Client: An arginine flanked by glutamates stands out on a helical face of my target, a DUF1904 domain-containing protein.

The target sequence is: MPFIRFKGFTGPQLEEVVPRITEQFALITNIPRERMKAERHDVQALTPSPASVEILMFQRDQEIHNRIASSMQAILEEADLPDVHIFFNILSPALYYKQGKPLTDYRLD

My starting antibody Fv is: VH: EVQLVQSGAEVKKPGSSVKVSCKASGYSFNKKFMHWVRQAPGQGLEWIGEILTADGITKYNQKFKDRATLTVDKSTSTAYMELSSLRSEDTAVYYCARLAFFLASAGKHVWGQGTLVTVSS VL: DIQMTQSPSSVSASVGDRVTITCKASQSISKALAWYQQKPGKSPKLLIYKTGNLASGVPSRFSDSGSGTDFTLTISSLQPEDFATYFCQQYDLLPYTFGGGTKVEIK

A model of the two together, with the target as the first chain:
Amino acid sequence: MPFIRFKGFTGPQLEEVVPRITEQFALITNIPRERMKAERHDVQALTPSPASVEILMFQRDQEIHNRIASSMQAILEEADLPDVHIFFNILSPALYYKQGKPLTDYRLD
Amino acid sequence: EVQLVQSGAEVKKPGSSVKVSCKASGYSFNKKFMHWVRQAPGQGLEWIGEILTADGITKYNQKFKDRATLTVDKSTSTAYMELSSLRSEDTAVYYCARLAFFLASAGKHVWGQGTLVTVSS
Amino acid sequence: DIQMTQSPSSVSASVGDRVTITCKASQSISKALAWYQQKPGKSPKLLIYKTGNLASGVPSRFSDSGSGTDFTLTISSLQPEDFATYFCQQYDLLPYTFGGGTKVEIK
Repeated sequence: MPFIRFKGFTGPQLEEVVPRITEQFALITNIPRERMKAERHDVQALTPSPASVEILMFQRDQEIHNRIASSMQAILEEADLPDVHIFFNILSPALYYKQGKPLTDYRLD
Repeated sequence: EVQLVQSGAEVKKPGSSVKVSCKASGYSFNKKFMHWVRQAPGQGLEWIGEILTADGITKYNQKFKDRATLTVDKSTSTAYMELSSLRSEDTAVYYCARLAFFLASAGKHVWGQGTLVTVSS
Repeated sequence: DIQMTQSPSSVSASVGDRVTITCKASQSISKALAWYQQKPGKSPKLLIYKTGNLASGVPSRFSDSGSGTDFTLTISSLQPEDFATYFCQQYDLLPYTFGGGTKVEIK
């Protein structure tokens, strides 16, 4: 389910970092790597803005979110992209729809 | 100059542990990955694991996860690899490495000189 | 884990020869492949990464090609200092894995 939306990056920058970012994300969350939806969003900054990564996912323990952000920051810094803002947009399974149905049968029973 | 300088060779008995150090210089140690790789005599390379120096988050090759422990000391810019329950097949040269494959960071790709660990009775 | 199958295991060649080494990945790794040179008693030295990107100071006689699962390292005109063992490495997925190596011997 996770969507990882990169804003203010070039295609070449993301081709280098996305494989490593999605791998670490998968390892930290125990979500299969193939479920990561990494996207480049072309944006026109209307005011001075840092590049950003918006992560849409269900709520996890705070430590999991901290580990995702820390790992992602390290990867971006290794690619010489240190001024990046990372934030989470937490979704509810009851408000996430596939084929018109909410993900309420996401329950692990 | 970017350098990784490792501790000296060790001779160990089966069942014991070894802790290899890797001191980094010439780059900012914090917020980077450090990798550990080994090479048995006359053999290929085998990835042991990595550690994120900012917060100590580790990932291990499944083969080593129960015996390997990676740590860092940020105040001395030093990474450590400890391998417990040593066996004769653990005889190898152990490397720390900064495995940097991004276009912007390829000049920061560096290996330590290696540490020979010999396990024999 | 992604298995890297490297061939040949050894090659005996003369100065000036063209040497070709191959690696096959057990699944697609896109272009996330590195080539190393290792001389006896030394650490591995990075030659090429992300297919086509020569590391600093590496002579232009070294080149590589490939994407997906099949990769090739070429030394266009073998020199005496190229006597070494060569390894491929994938870095698409952890654990990183290496080919078994190719020992290049000068006749």

Consultant: Every structure and binding outcome here is computed rather than measured. Numbering is sequential along each chain. Binder residues are marked VH or VL, and the others are the target's.

Client: What does leucine in place of VH Ala100, in CDR-H3, do?

Consultant: Predicted binding is greatly improved. The starting Fv has no reliable placement on the target, whereas this design settles with the leucine against Glu78. The longer side chain probably reaches surface that alanine cannot. This becomes the parent sequence, the basis for further swaps.

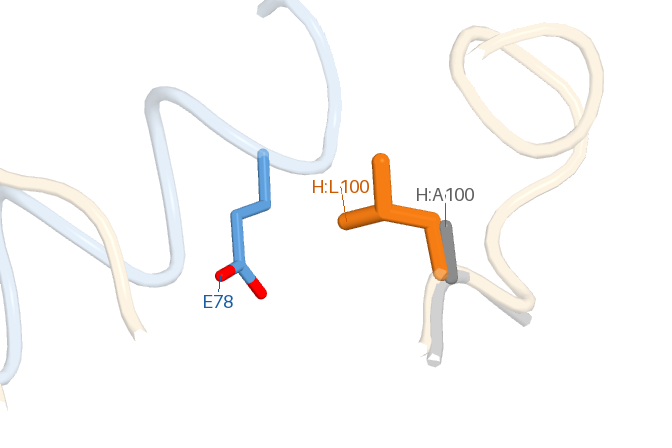
Leucine in place of VH Ala100 beside Glu78, with the old side chain gray, the new one orange and target residues blue. Dashes in these pictures mark polar contacts in a single prediction; the discussion ignores those that don't recur across predictions.

Client: And tyrosine in place of VH Arg98, in the same loop?

Consultant: That design ranks far lower. Arginine forms a salt bridge with Glu78, while tyrosine finds no lasting partner. VH Lys32, Leu52 and Phe102 also lose contacts, suggesting that the bulky ring unsettles the surrounding loops.

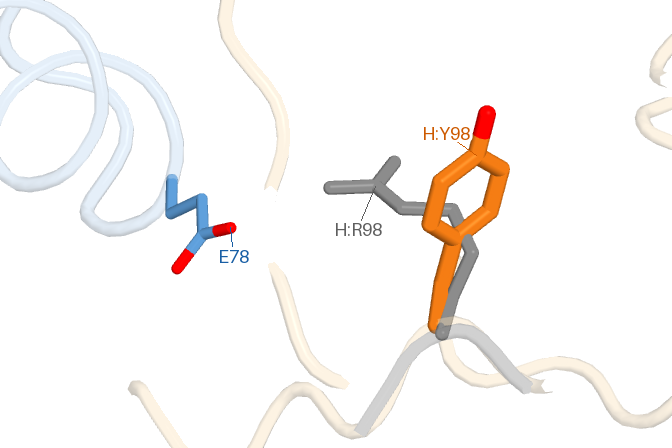
Tyrosine in place of VH Arg98, with Glu78.

Client: What about histidine in place of VH Phe102, also in CDR-H3?

Consultant: It is expected to hurt badly. Phenylalanine nestles among Glu16, Val17, Ile75, Glu78 and Ala79, and with histidine the Fv can no longer be placed with confidence. A smaller, polar ring probably suits that partly greasy patch poorly.

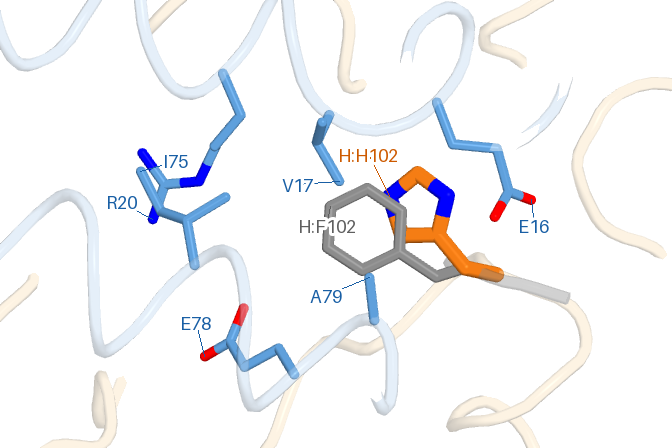
Histidine in place of VH Phe102, laid onto the earlier design's pose, with Val17, Ile75 and Ala79.

Client: How does histidine in place of VH Asp55, in CDR-H2, fare?

Consultant: It ranks higher and joins the parent sequence. Histidine keeps aspartate's hydrogen bond to Ser70 and also rests against that residue, which may explain the gain. Elsewhere, VH Ala104 meets Ala79, while VH Lys32 loses its salt bridge to Glu77.

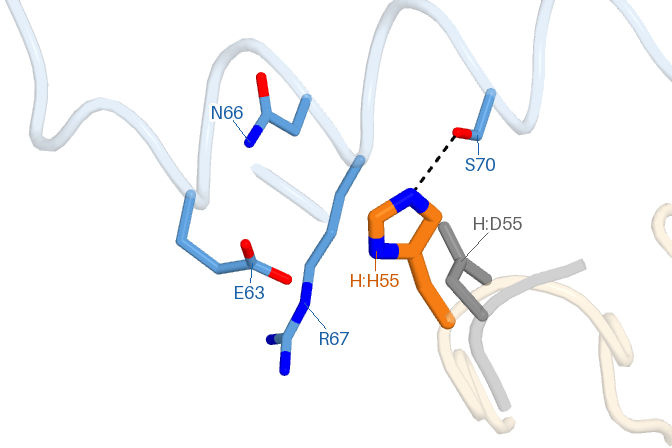
Histidine in place of VH Asp55, with Glu63, Arg67 and Ser70.

Client: On this background, what does tyrosine in place of VH Arg98 do?

Consultant: Predicted binding is again sharply reduced. The Glu78 salt bridge goes, VH Phe102 leaves Ile75, and VH Ala104 leaves Ala79. New contacts, including a salt bridge from VH Lys31 to Glu77, apparently cannot compensate.

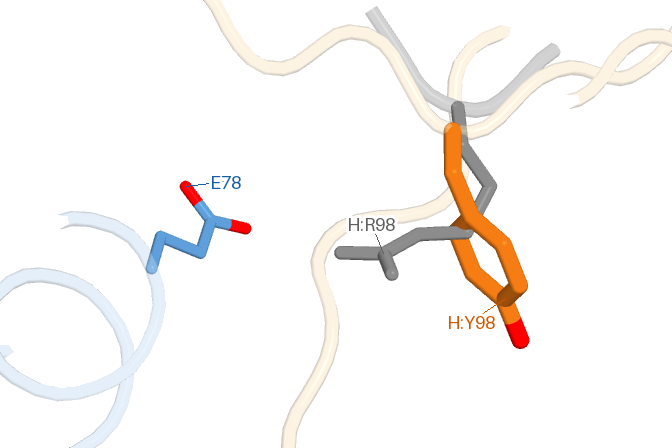
Tyrosine in place of VH Arg98, shown with Glu78.

Client: And leucine in place of VH Phe102?

Consultant: By the model, that design is much less likely to bind. Leucine still reaches Glu16 and Ala79, but not Val17, Ile75 or Glu78. Taken with the histidine result, this suggests the position needs a large, flat side chain as well as a nonpolar one.

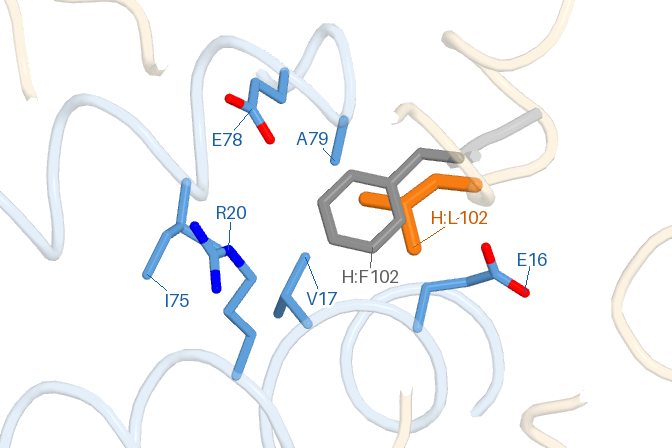
Leucine in place of VH Phe102, with Glu16, Val17, Ile75 and Ala79.

Client: What happens with aspartate in place of VL Leu94, in CDR-L3?

Consultant: The swap is predicted to weaken binding. The backbone hydrogen bond and packing with Glu23 survive, but a negative charge now sits beside that glutamate and probably repels it. VH Lys59 gains a salt bridge to Glu23 while nearing the similarly charged Arg20, and VH His55 loses its hydrogen bond to Ser70.

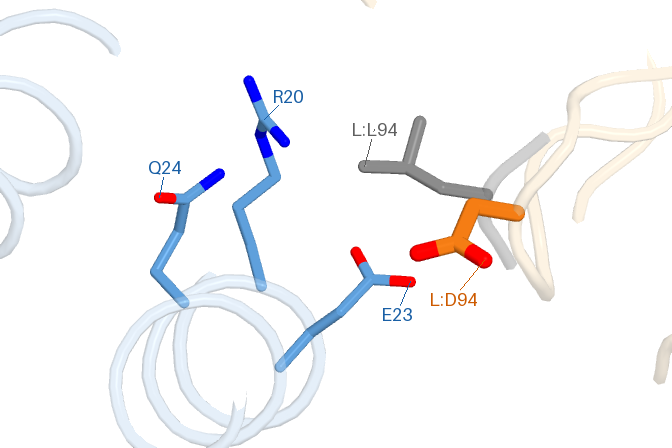
Aspartate in place of VL Leu94, with Arg20, Glu23 and Gln24.

Client: How about asparagine in place of VH Phe33, in CDR-H1?

Consultant: It ranks far lower. The phenyl ring lies against Gln24, Ala74 and Ile75, and without it no dependable binding arrangement emerges. A small amide presumably cannot cover the same surface.

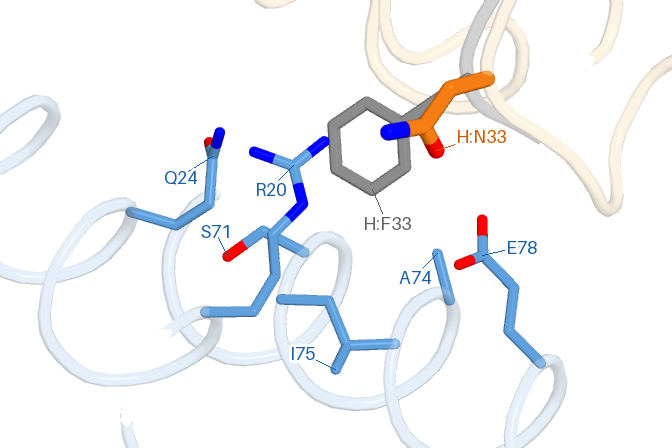
Asparagine in place of VH Phe33, laid onto the earlier design's pose, with Gln24, Ala74 and Ile75.

Client: And asparagine in place of VH Lys31, in that loop too?

Consultant: This is expected to help, and the parent sequence takes it on. Lysine only grazes Ala74, whereas asparagine sits against Ser70 and hydrogen bonds to its backbone, a plausible source of the gain. VH Lys32 regains its salt bridge to Glu77, and VH Phe33 meets Arg20. VH Arg98 loses its bridge to Glu78, so that bridge alone probably does not explain the tyrosine results.

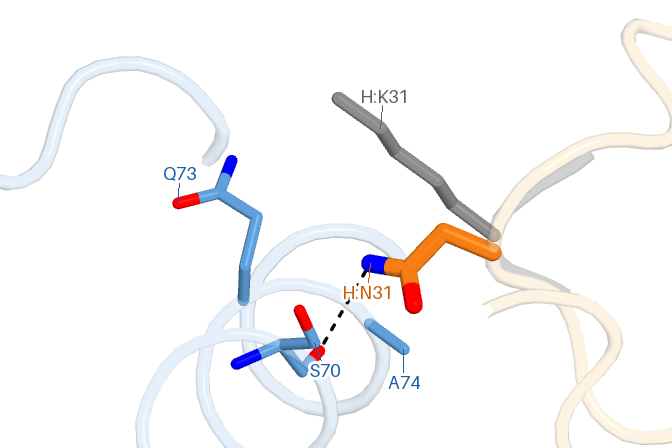
Asparagine in place of VH Lys31, with Ser70, Gln73 and Ala74.

Client: What does histidine in place of VH Ala104, in CDR-H3, do?

Consultant: Predicted binding is reduced. Alanine fits against Ala79 and Asp80, but histidine keeps only Asp80. The ring may be too large to tuck in.

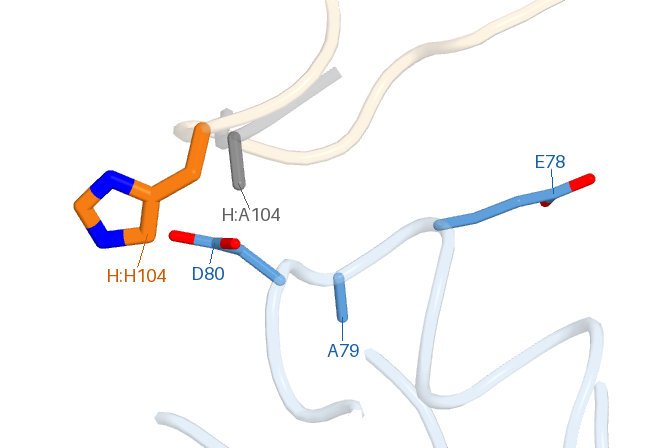
Histidine in place of VH Ala104, with Glu78, Ala79 and Asp80.

Client: What about threonine in place of VH Asn31?

Consultant: That design ranks lower. Threonine merely brushes Ala74 and Glu77, giving up the hydrogen bond and packing with Ser70, although the salt bridge from VH Arg98 to Glu78 returns. Asparagine's amide seems to have a reach and geometry that both threonine and lysine lack.

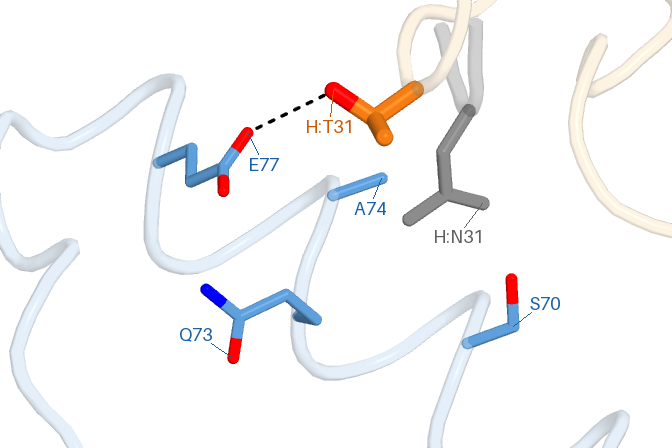
Threonine in place of VH Asn31, with Ser70, Ala74 and Glu77.

Client: And valine in place of VH Ala104?

Consultant: It is expected to hurt. Valine touches Ala79 and Asp80 just as alanine does, so the contacts do not explain the drop.

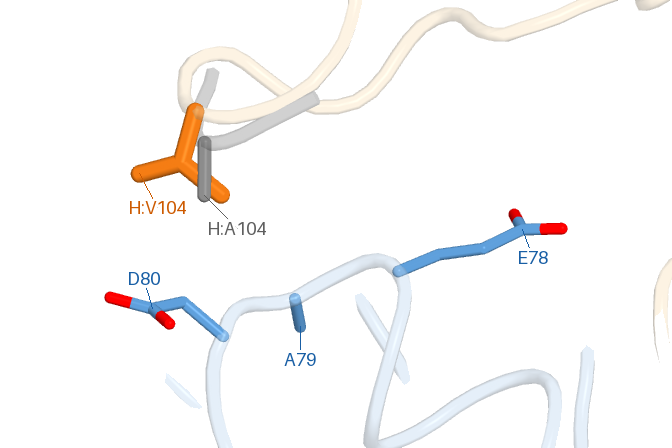
Valine in place of VH Ala104, with Glu78, Ala79 and Asp80.

Client: How does threonine in place of VH Leu52, in CDR-H2, fare?

Consultant: It is predicted to weaken binding greatly. Leucine lies across Ser70 and Ser71, while the shorter threonine holds no consistent contact. VH Asn31 also lets go of Ser70, and VH His55 loses a hydrogen bond to Glu63, though VH Phe33 picks up Glu78. Leucine's bulk may brace this part of the interface.

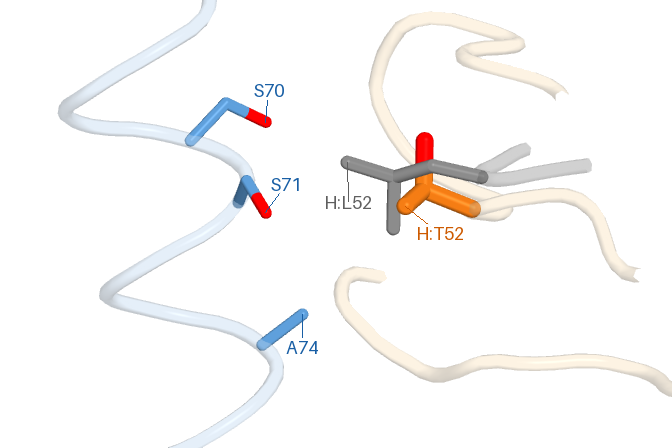
Threonine in place of VH Leu52, with Ser70, Ser71 and Ala74.

Client: What about valine in place of VH Thr58, in the same loop?

Consultant: Predicted binding is essentially unchanged. These similarly shaped residues both just skim Leu27, so the hydroxyl seems to matter little. The parent sequence keeps threonine.

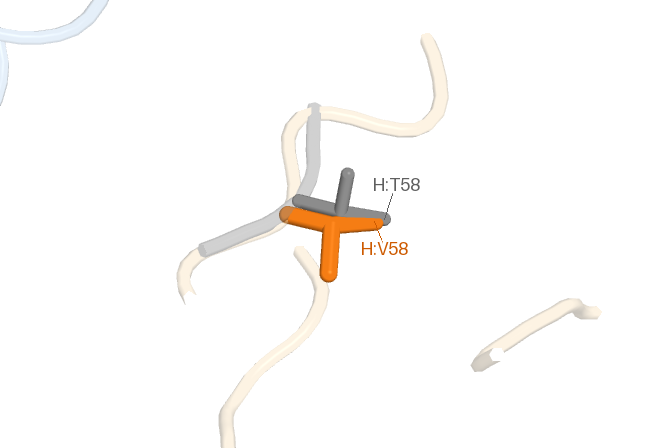
Valine in place of VH Thr58, with no target residue close enough to be drawn.

Client: And aspartate in place of VH Ala104?

Consultant: The design is far less likely to bind, by the model. Aspartate loses Ala79 and hardly meets Asp80, perhaps repelled by this acidic stretch. VH Leu52, Phe102 and Ser105 lose packing with Ser70, Ile75 and Glu78 respectively, although VH Arg98 recovers its salt bridge.

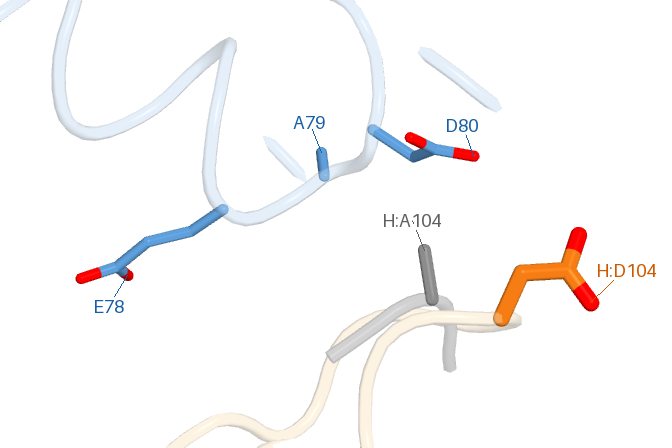
Aspartate in place of VH Ala104, with Glu78, Ala79 and Asp80.

Client: Which design comes out best overall?

Consultant: The one with leucine in place of VH Ala100, histidine in place of VH Asp55 and asparagine in place of VH Lys31. It ranks far higher than the start, and its interface is confidently predicted.

Its sequence is: VH: EVQLVQSGAEVKKPGSSVKVSCKASGYSFNNKFMHWVRQAPGQGLEWIGEILTAHGITKYNQKFKDRATLTVDKSTSTAYMELSSLRSEDTAVYYCARLLFFLASAGKHVWGQGTLVTVSS VL: DIQMTQSPSSVSASVGDRVTITCKASQSISKALAWYQQKPGKSPKLLIYKTGNLASGVPSRFSDSGSGTDFTLTISSLQPEDFATYFCQQYDLLPYTFGGGTKVEIK

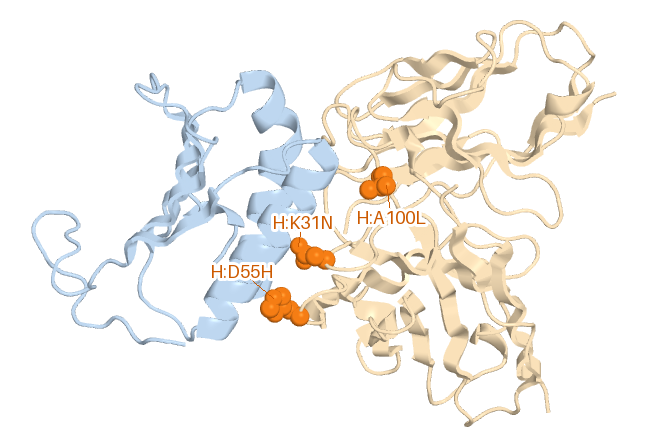
The whole final complex, with the target pale blue, the binder pale orange and side chains that differ from the start as orange spheres.

Client: So what does this target want from a binder?

Consultant: The predictions favor nonpolar packing against its helices: phenylalanines at VH 33 and 102 around Ile75, leucine at VH 100 against Glu78, and leucine at VH 52 over Ser70 and Ser71. Beside Ser70, they favor side chains that both pack and hydrogen bond, namely asparagine at VH 31 and histidine at VH 55. Modelled salt bridges join VH Lys32 to Glu77, VH Glu50 to Arg20 and VL Lys50 to Glu16, though no swap tests them directly.

They also favor keeping arginine over tyrosine at VH 98 and a small alanine at VH 104, while VH 58 tolerates valine. The changes they disfavor are smaller or more polar side chains at the packing positions, extra bulk beside Ala79, and negative charge next to Glu23 or Asp80.